Interviewer: The target is a predicted transcriptional regulator from Streptomyces: MRPLGELEAEIMNRLWTWGRPATARDVLVDLGRTRSIAYSTVKTVAEILHRKGLLRREKQGRAWLYEPTCTRQQYTASLMQDALGDNPDPAGALLSFVERMSADEVEALRSALRAAKRRSGT

The starting antibody Fv is: VH: EVQLQQSGAEIVRSGASVKLSCAASGFTSDDVYIHWVKQRPEQGLEWIGWINLEDGVAAYAPKFQGKATMTADTSSNTAYLQLSRLTSEDTAVYFCNGREYSGYDIEMSYWGQGTTLTVSS VL: DVLMTQTPLSLPVSLGDQASISCRSSQSLLAFNGNNLLEWYLQKPGQSPKLLIYKASNRYSGVPDRFSGSGSGTDFTLKISRVEAEDLGVYYCFQNVDIPYTFGGGTKLEIK

The two are predicted to dock like this:
């Protein structure tokens, strides 16, 4: 899957942060605090994100409410999986990735591996 | 029955503008997208953009920004495609395609009959 | 832009034959929800295109079951199990994952 474009990311990040369904107008109001942007542009990109399966939508009254279909962490994991799946040597790629980590990041990885093992240990 | 009636063939001088129409009827919801598609005989099918008939929100292929302007009239359920500064490259058949979705499934997809545009020098 | 490459450009058949048309995209058409945003169209001479298949494998309402679509990511196939005279024309694949949406160059299904 292709990484998000700039406006796609700005929309997704706001919806992930807010943690509630929102309209294209809600997103426009917040984006408009720092930049000039048209409603039609925000609405078009929200519809594209819906078509890509990153947003679900529900009509309430005359407006669409948008909500992410995944968490930010799930989206990031999908990108990591795609990058790994494209590499003919995934073990080598993982080793190189771990070698670049800080001590705090390595400990977070160890904790995540322990948690994942408990979920799959049946 | 769903129908998309397109306006008749046009012969227009180079440099002028033209406005093509696509009148929609029989769709079951307010949320209908009209896609415009250009076909030149030697170049196949080319997507111009879509417009939502309810609110007029549109997306364009970058190649057609500045060339094409899509509008919608909700009272008549009609979409319009305006082409400006016509050249011989604009000589083509222009189709409209009306779409309704149910979730991610295509509930309805209907095509107009096409409008032939000929740009004369 | 996503480049859509169809093969073959021309496919001569006898009526009743099986036919297979390939479409390759320059980028993955797989959306986040697992849908491949790939459509197949038939355009008969002098007519508008007609939708056959959406989401790579879903037949549009009213399309005969001799048409089937398959594939994922960048490689897609349309199959016709028993070609009939009404199936002759030009077949196009179409991606609607990234703007601009793009068509393949077409495959002409014609009688030997």
């Amino acid at each position: 899957m292709r990484p998000l474009g700039e406006l796609e990311a700005e929309i997704m990040n706001r919806l992930w942060t807010w943690g509630r369904p929102a309209t294209a107008r809600d997103v426009l109001v917040d984006l408009g605090r720092t930049r000039s942007i048209a409603y039609s542009t925000v609405k078009t990109v929200a519809e594209i994100l819906h078509r890509k399966g990153l947003l679900r939508r529900e009509k309430q009254g005359r407006a669409w409410l948008y909500e992410p279909t995944c968490t930010r962490q799930q989206y990031t994991a999908s990108l990591m999986q795609d990058a790994l799946g494209d590499n003919p040597d995934p073990a080598g790629a993982l080793l190189s990735f771990v070698e670049r980590m800080s001590a705090d990041e390595v400990e977070a990885l160890r904790s995540a591996l322990r948690a994942a093992k408990r979920r799959s240990g049946t | 029955e769903v129908q998309l009636q397109q306006s008749g063939a046009e012969i227009v001088r180079s440099g002028a503008s033209v406005k093509l129409s696509c009148a929609a009827s029989g769709f079951t919801s307010d949320d209908v997208y009209i896609h415009w598609v250009k076909q030149r005989p030697e170049q196949g099918l080319e997507w111009i953009g879509w417009i939502n008939l309810e609110d007029g929100v549109a997306a364009y292929a970058p190649k057609f920004q500045g060339k094409a302007t899509m509008t919608a009239d909700t009272s008549s359920n009609t979409a319009y495609l305006q082409l400006s500064r016509l050249t011989s490259e604009d000589t083509a058949v222009y189709f409209c395609n009306g779409r309704e979705y149910s979730g991610y499934d295509i509930e309805m997809s209907y095509w107009g009959q096409g409008t032939t545009l000929t740009v004369s020098s | 832009d996503v480049l859509m490459t169809q093969t073959p450009l021309s496919l001569p058949v006898s009526l009743g034959d099986q036919a297979s048309i390939s479409c390759r995209s320059s980028q993955s058409l797989l959306a986040f929800n697992g849908n491949n945003l790939l459509e197949w169209y038939l355009q008969k001479p002098g007519q508008s295109p007609k939708l056959l298949i959406y989401k790579a494998s879903n037949r549009y309402s009213g399309v005969p079951d001799r048409f089937s679509g398959s594939g994922s990511g960048t490689d897609f196939t349309l199959k016709i199990s028993r070609v009939e005279a009404e199936d002759l024309g030009v077949y196009y694949c179409f991606q609607n994952v990234d703007i601009p949406y793009t068509f393949g160059g077409g495959t002409k299904l014609e009688i030997k």

How does it sit?

Designer: Every structure and effect here is computed, not measured. Binder residues carry HC or LC, for heavy or light chain, numbered sequentially; bare residues are the target's.

HC D31, HC E54 and HC D55 form salt bridges with R57, K59 and K43, and LC D98 with R2 and K52. HC V57 and LC I99 lie against the helix bearing S40 to I48, while HC Y101 and HC Y104 hydrogen-bond to R51 and the H50 backbone. LC F32 nestles among M1, L54, C70, Y75 and S78.

Interviewer: For the first round, classify HC V57->T/LC I99->N as affinity-enhancing, affinity-reducing or neutral.

Designer: Strongly affinity-reducing, by prediction. HC V57 rested against S40, K43 and T44, and LC I99 against I48; now the model cannot place the binder reliably. Both mutations make nonpolar contacts polar, a plausible cause, though their shares are unknown. We keep the start.

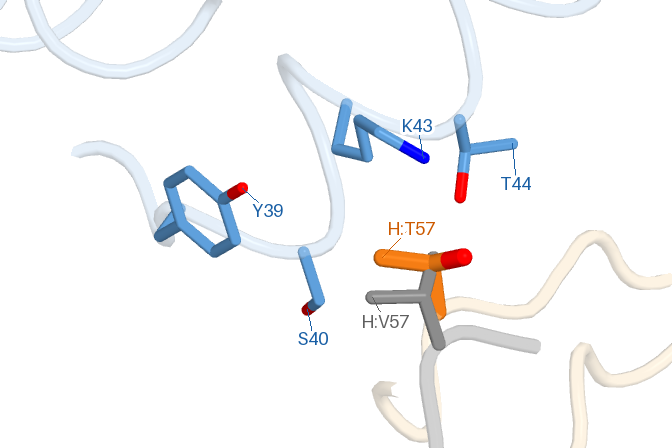
HC V57->T beside Y39, S40, K43 and T44, with the old side chain gray, the new one orange and the target blue. The close-ups each come from a single predicted structure, whose polar contacts are dashed; the text counts only contacts that most of the models share.

Interviewer: Is HC N52->D harmful or helpful?

Designer: Helpful, the prediction says. The asparagine had no stable contact, whereas aspartate forms a salt bridge with K43. HC D30 also pairs with K59, though HC V57 leaves T44. Extra negative charge probably suits these lysines. This becomes the working design.

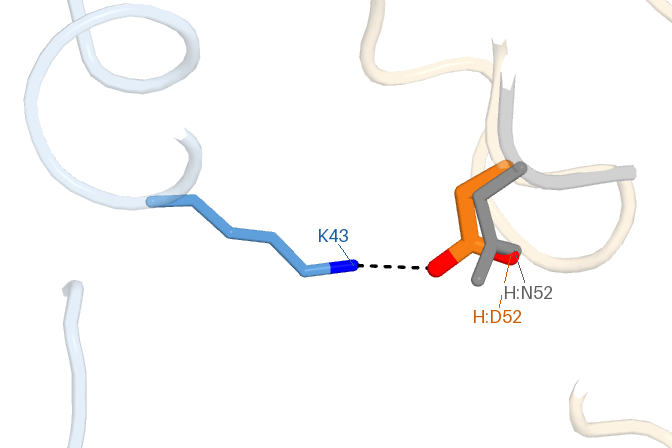
HC N52->D with K43.

Interviewer: Does HC D31->G/HC D55->G damage the interface?

Designer: Yes, predicted binding suffers badly. The aspartates paired with R57 and K43, and without them no dependable arrangement emerges. Glycine removes both charges and may loosen the loops. The pair is dropped.

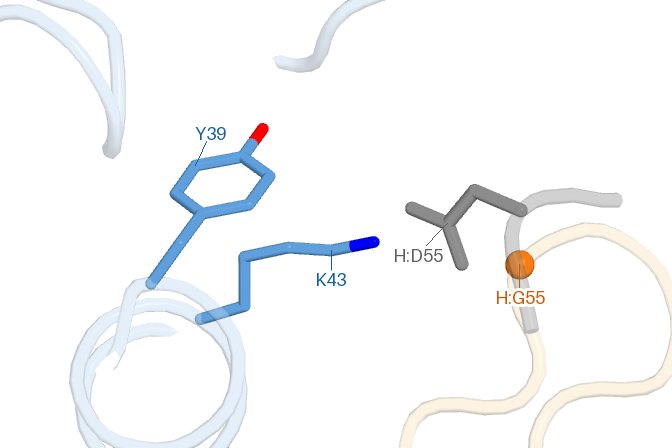
HC D55->G near Y39 and K43.

Interviewer: Tell me plainly whether LC A31->L/L37->N helps or harms.

Designer: It harms modelled binding. LC L31 touches K52 as alanine did, and LC N37 turns a glancing contact with R51 into a hydrogen bond to its backbone. But LC F32 loses its backbone bond to K52, and both it and LC N33 leave G53. Unsettling that loop may outweigh the gains, so we keep neither mutation.

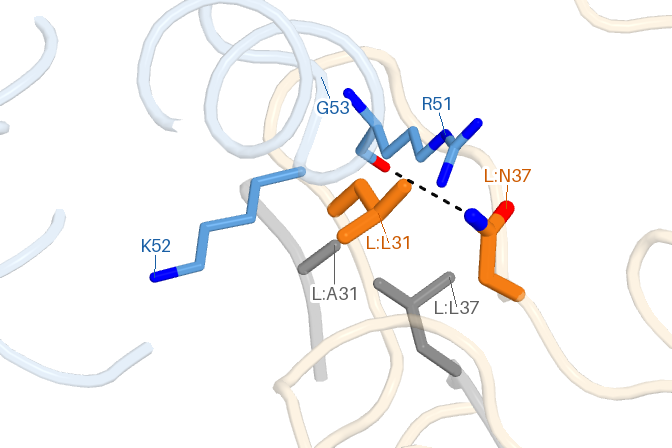
LC A31->L/L37->N with R51, K52 and G53.

Interviewer: Should I expect LC I99->L/Y101->F to leave binding intact, or change it?

Designer: Expect a large change for the better. LC L99 keeps the contact with I48, and LC F101 trades tyrosine's hydrogen bond to R51 for contact with I48 too. HC W50 also settles against I48 and R51. A snugger hydrophobic cluster is the likely reason, though neither mutation can be credited alone. Both join the working design.

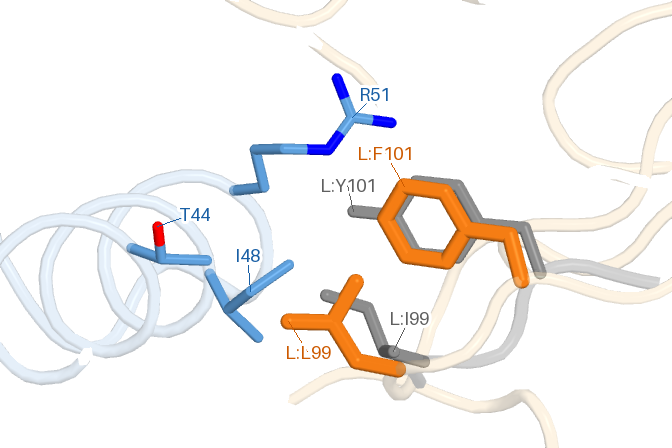
LC I99->L/Y101->F with T44, I48 and R51.

Interviewer: How would you classify LC S28->H?

Designer: Neutral in the prediction. Serine only grazed M1 and R2, histidine finds no lasting partner, and LC Q27 loses its hydrogen bond to R2. This edge seems tolerant. Serine stays.

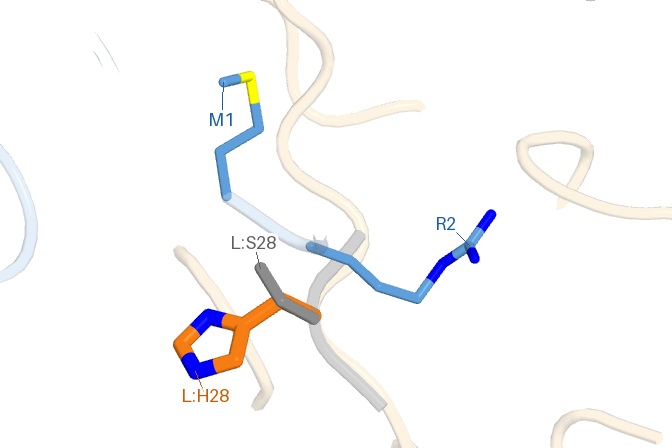
LC S28->H near M1 and R2.

Interviewer: Is LC L30->I/F32->W helpful or harmful?

Designer: Neither, as modelled. LC I30 skims M1, much as leucine did. LC W32 keeps phenylalanine's contacts and also reaches G53, so the pocket apparently accepts a larger ring without rewarding it. We leave both out.

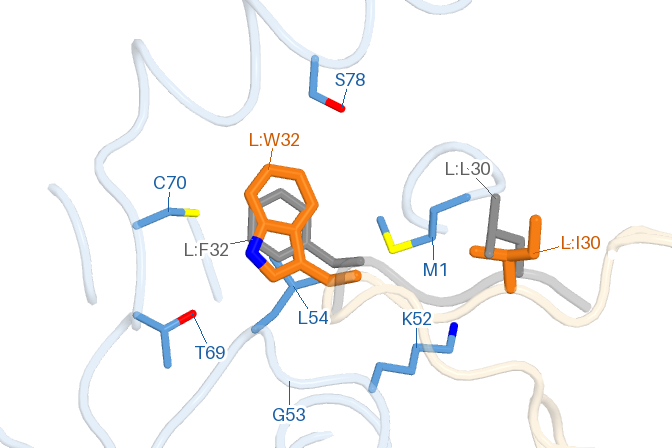
LC L30->I/F32->W with M1, K52, G53, L54, C70 and S78.

Interviewer: Would HC D31->E damage the interface?

Designer: No, predicted binding holds. Glutamate preserves the R57 salt bridge, although it comes near the like-charged E47. Either acid seems to serve, and aspartate remains.

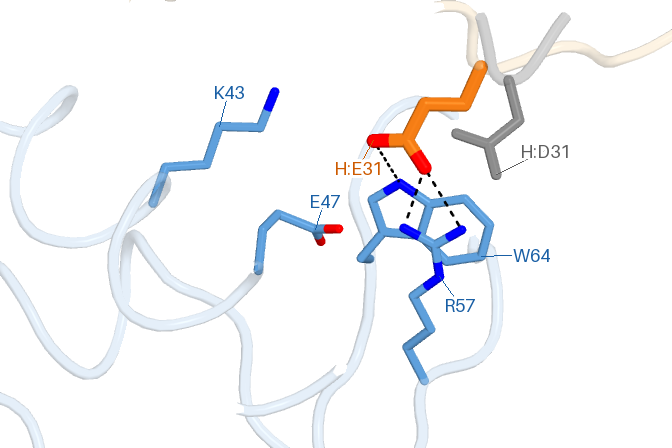
HC D31->E with K43, E47, R57 and W64.

Interviewer: Does LC A31->S help or harm?

Designer: Neither, really, in the model. Serine meets K52 as alanine did, while LC N33 loses a backbone hydrogen bond to K52. Another small side chain evidently fits, but it isn't adopted.

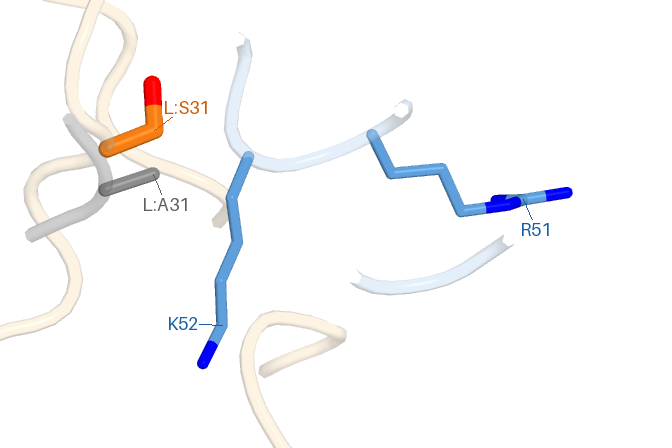
LC A31->S beside R51 and K52.

Interviewer: Should HC Y101->F/M108->T leave binding intact, or change it?

Designer: Leave it intact, by prediction. Phenylalanine gives up tyrosine's hydrogen bond and packing with R51 and merely brushes R57. HC position 108 has no consistent contact either way. The contacts don't explain why losing R51 costs so little. The working design stands.

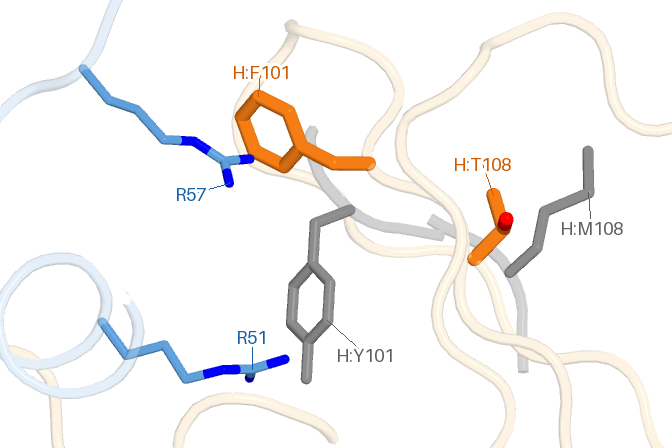
HC Y101->F/M108->T with R51 and R57.

Interviewer: Classify the reversal, HC D52->N.

Designer: Computed as neutral. The K43 salt bridge fades to a light touch. Aspartate helped earlier, so its value seems to depend on context; perhaps the remodelled cluster around I48 makes it dispensable. We still keep it.

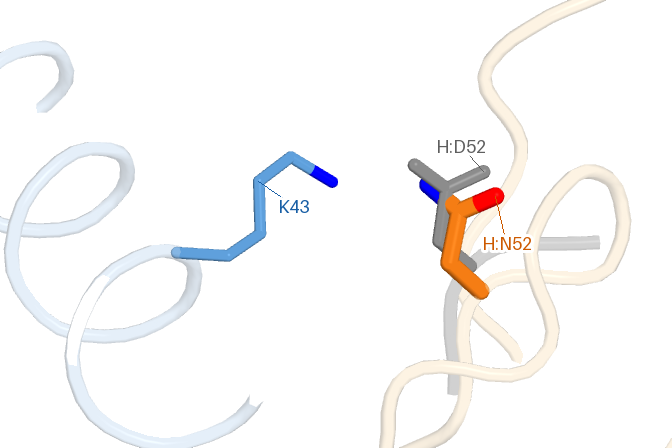
HC D52->N with K43.

Interviewer: Is HC Y33->V/A58->N harmful or helpful?

Designer: Harmful, according to the model. Valine loses tyrosine's faint contacts with K43 and E47, and asparagine grazes S40 and T44 like alanine. The larger losses lie elsewhere: HC D52's salt bridge, HC Y101's bond to R51 and HC Y104's bond to the H50 backbone. The mutations may shift neighbouring loops, and we discard them.

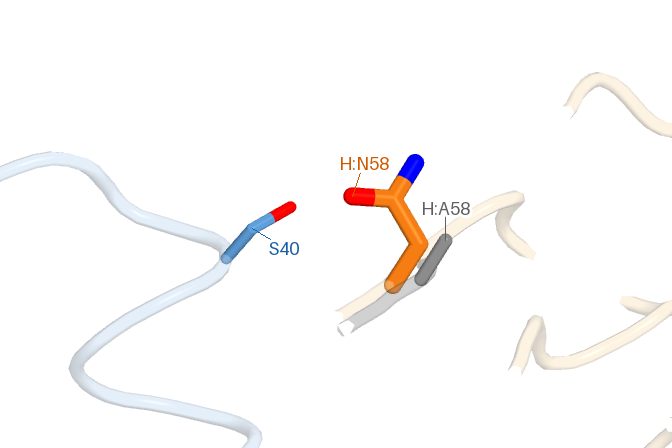
HC A58->N near S40.

Interviewer: Can you tell me whether HC D31->L/A58->Y damages the interface?

Designer: Yes, predicted binding drops sharply. Leucine cannot maintain the R57 salt bridge. Tyrosine presses against S40, which alanine hardly reached, and HC E107 pairs with R51, but HC W50 and HC Y104 lose R51, and the H50 backbone bond breaks. Lost charge, added bulk or both could be responsible. Neither is retained.

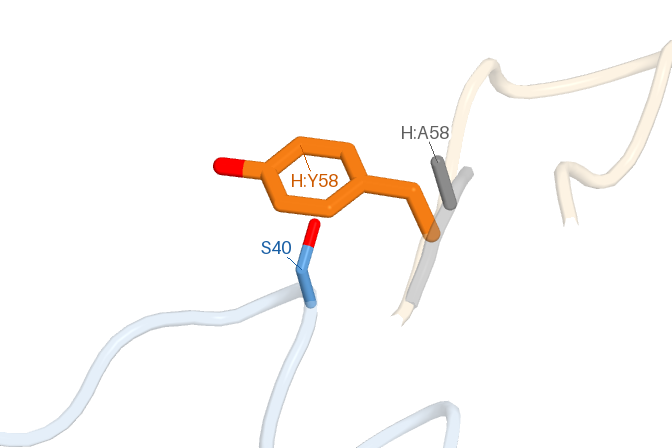
HC A58->Y beside S40.

Interviewer: Plainly, does HC A58->N/LC F32->Q help or harm?

Designer: It harms, in the prediction. HC N58 gains a hydrogen bond to T44 involving the backbone. LC Q32 keeps M1, L54, Y75 and the K52 backbone bond but loses C70 and S78, and HC Y104 again loses its H50 bond. Glutamine probably fills the pocket less well than a ring, though the asparagine may share the blame. The pair is set aside.

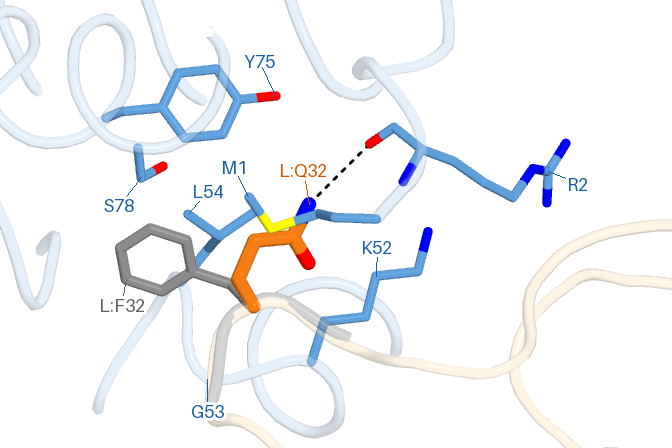
LC F32->Q with M1, K52, L54, Y75 and S78.

Interviewer: Which design comes out best overall?

Designer: The one carrying HC N52->D and LC I99->L/Y101->F: VH: EVQLQQSGAEIVRSGASVKLSCAASGFTSDDVYIHWVKQRPEQGLEWIGWIDLEDGVAAYAPKFQGKATMTADTSSNTAYLQLSRLTSEDTAVYFCNGREYSGYDIEMSYWGQGTTLTVSS VL: DVLMTQTPLSLPVSLGDQASISCRSSQSLLAFNGNNLLEWYLQKPGQSPKLLIYKASNRYSGVPDRFSGSGSGTDFTLKISRVEAEDLGVYYCFQNVDLPFTFGGGTKLEIK

It is predicted to bind far better than the start, with moderate confidence in the interface.

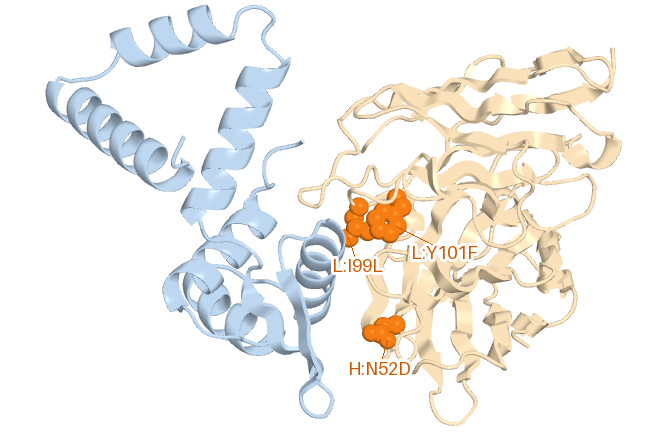
The final complex, with the target pale blue, the binder pale orange and the changed side chains as orange spheres.

Interviewer: What does this target want from a binder?

Designer: The predictions favor a hydrophobic cluster around I48, made by LC L99, LC F101 and HC W50, with nonpolar HC V57 further along the helix. They favor an aromatic ring at LC 32, a small neighbour at LC 31, and acids facing the basic residues: aspartate or glutamate at HC 31 for R57, and HC D55 for K43, with HC D52 optional once the cluster forms.

They argue against making the nonpolar contacts polar, stripping away the acids, or enlarging HC A58, whose replacements always coincided with losing HC Y104's bond to the H50 backbone. Those cautions all come from paired mutations, so they point to combinations to avoid more firmly than to single culprits.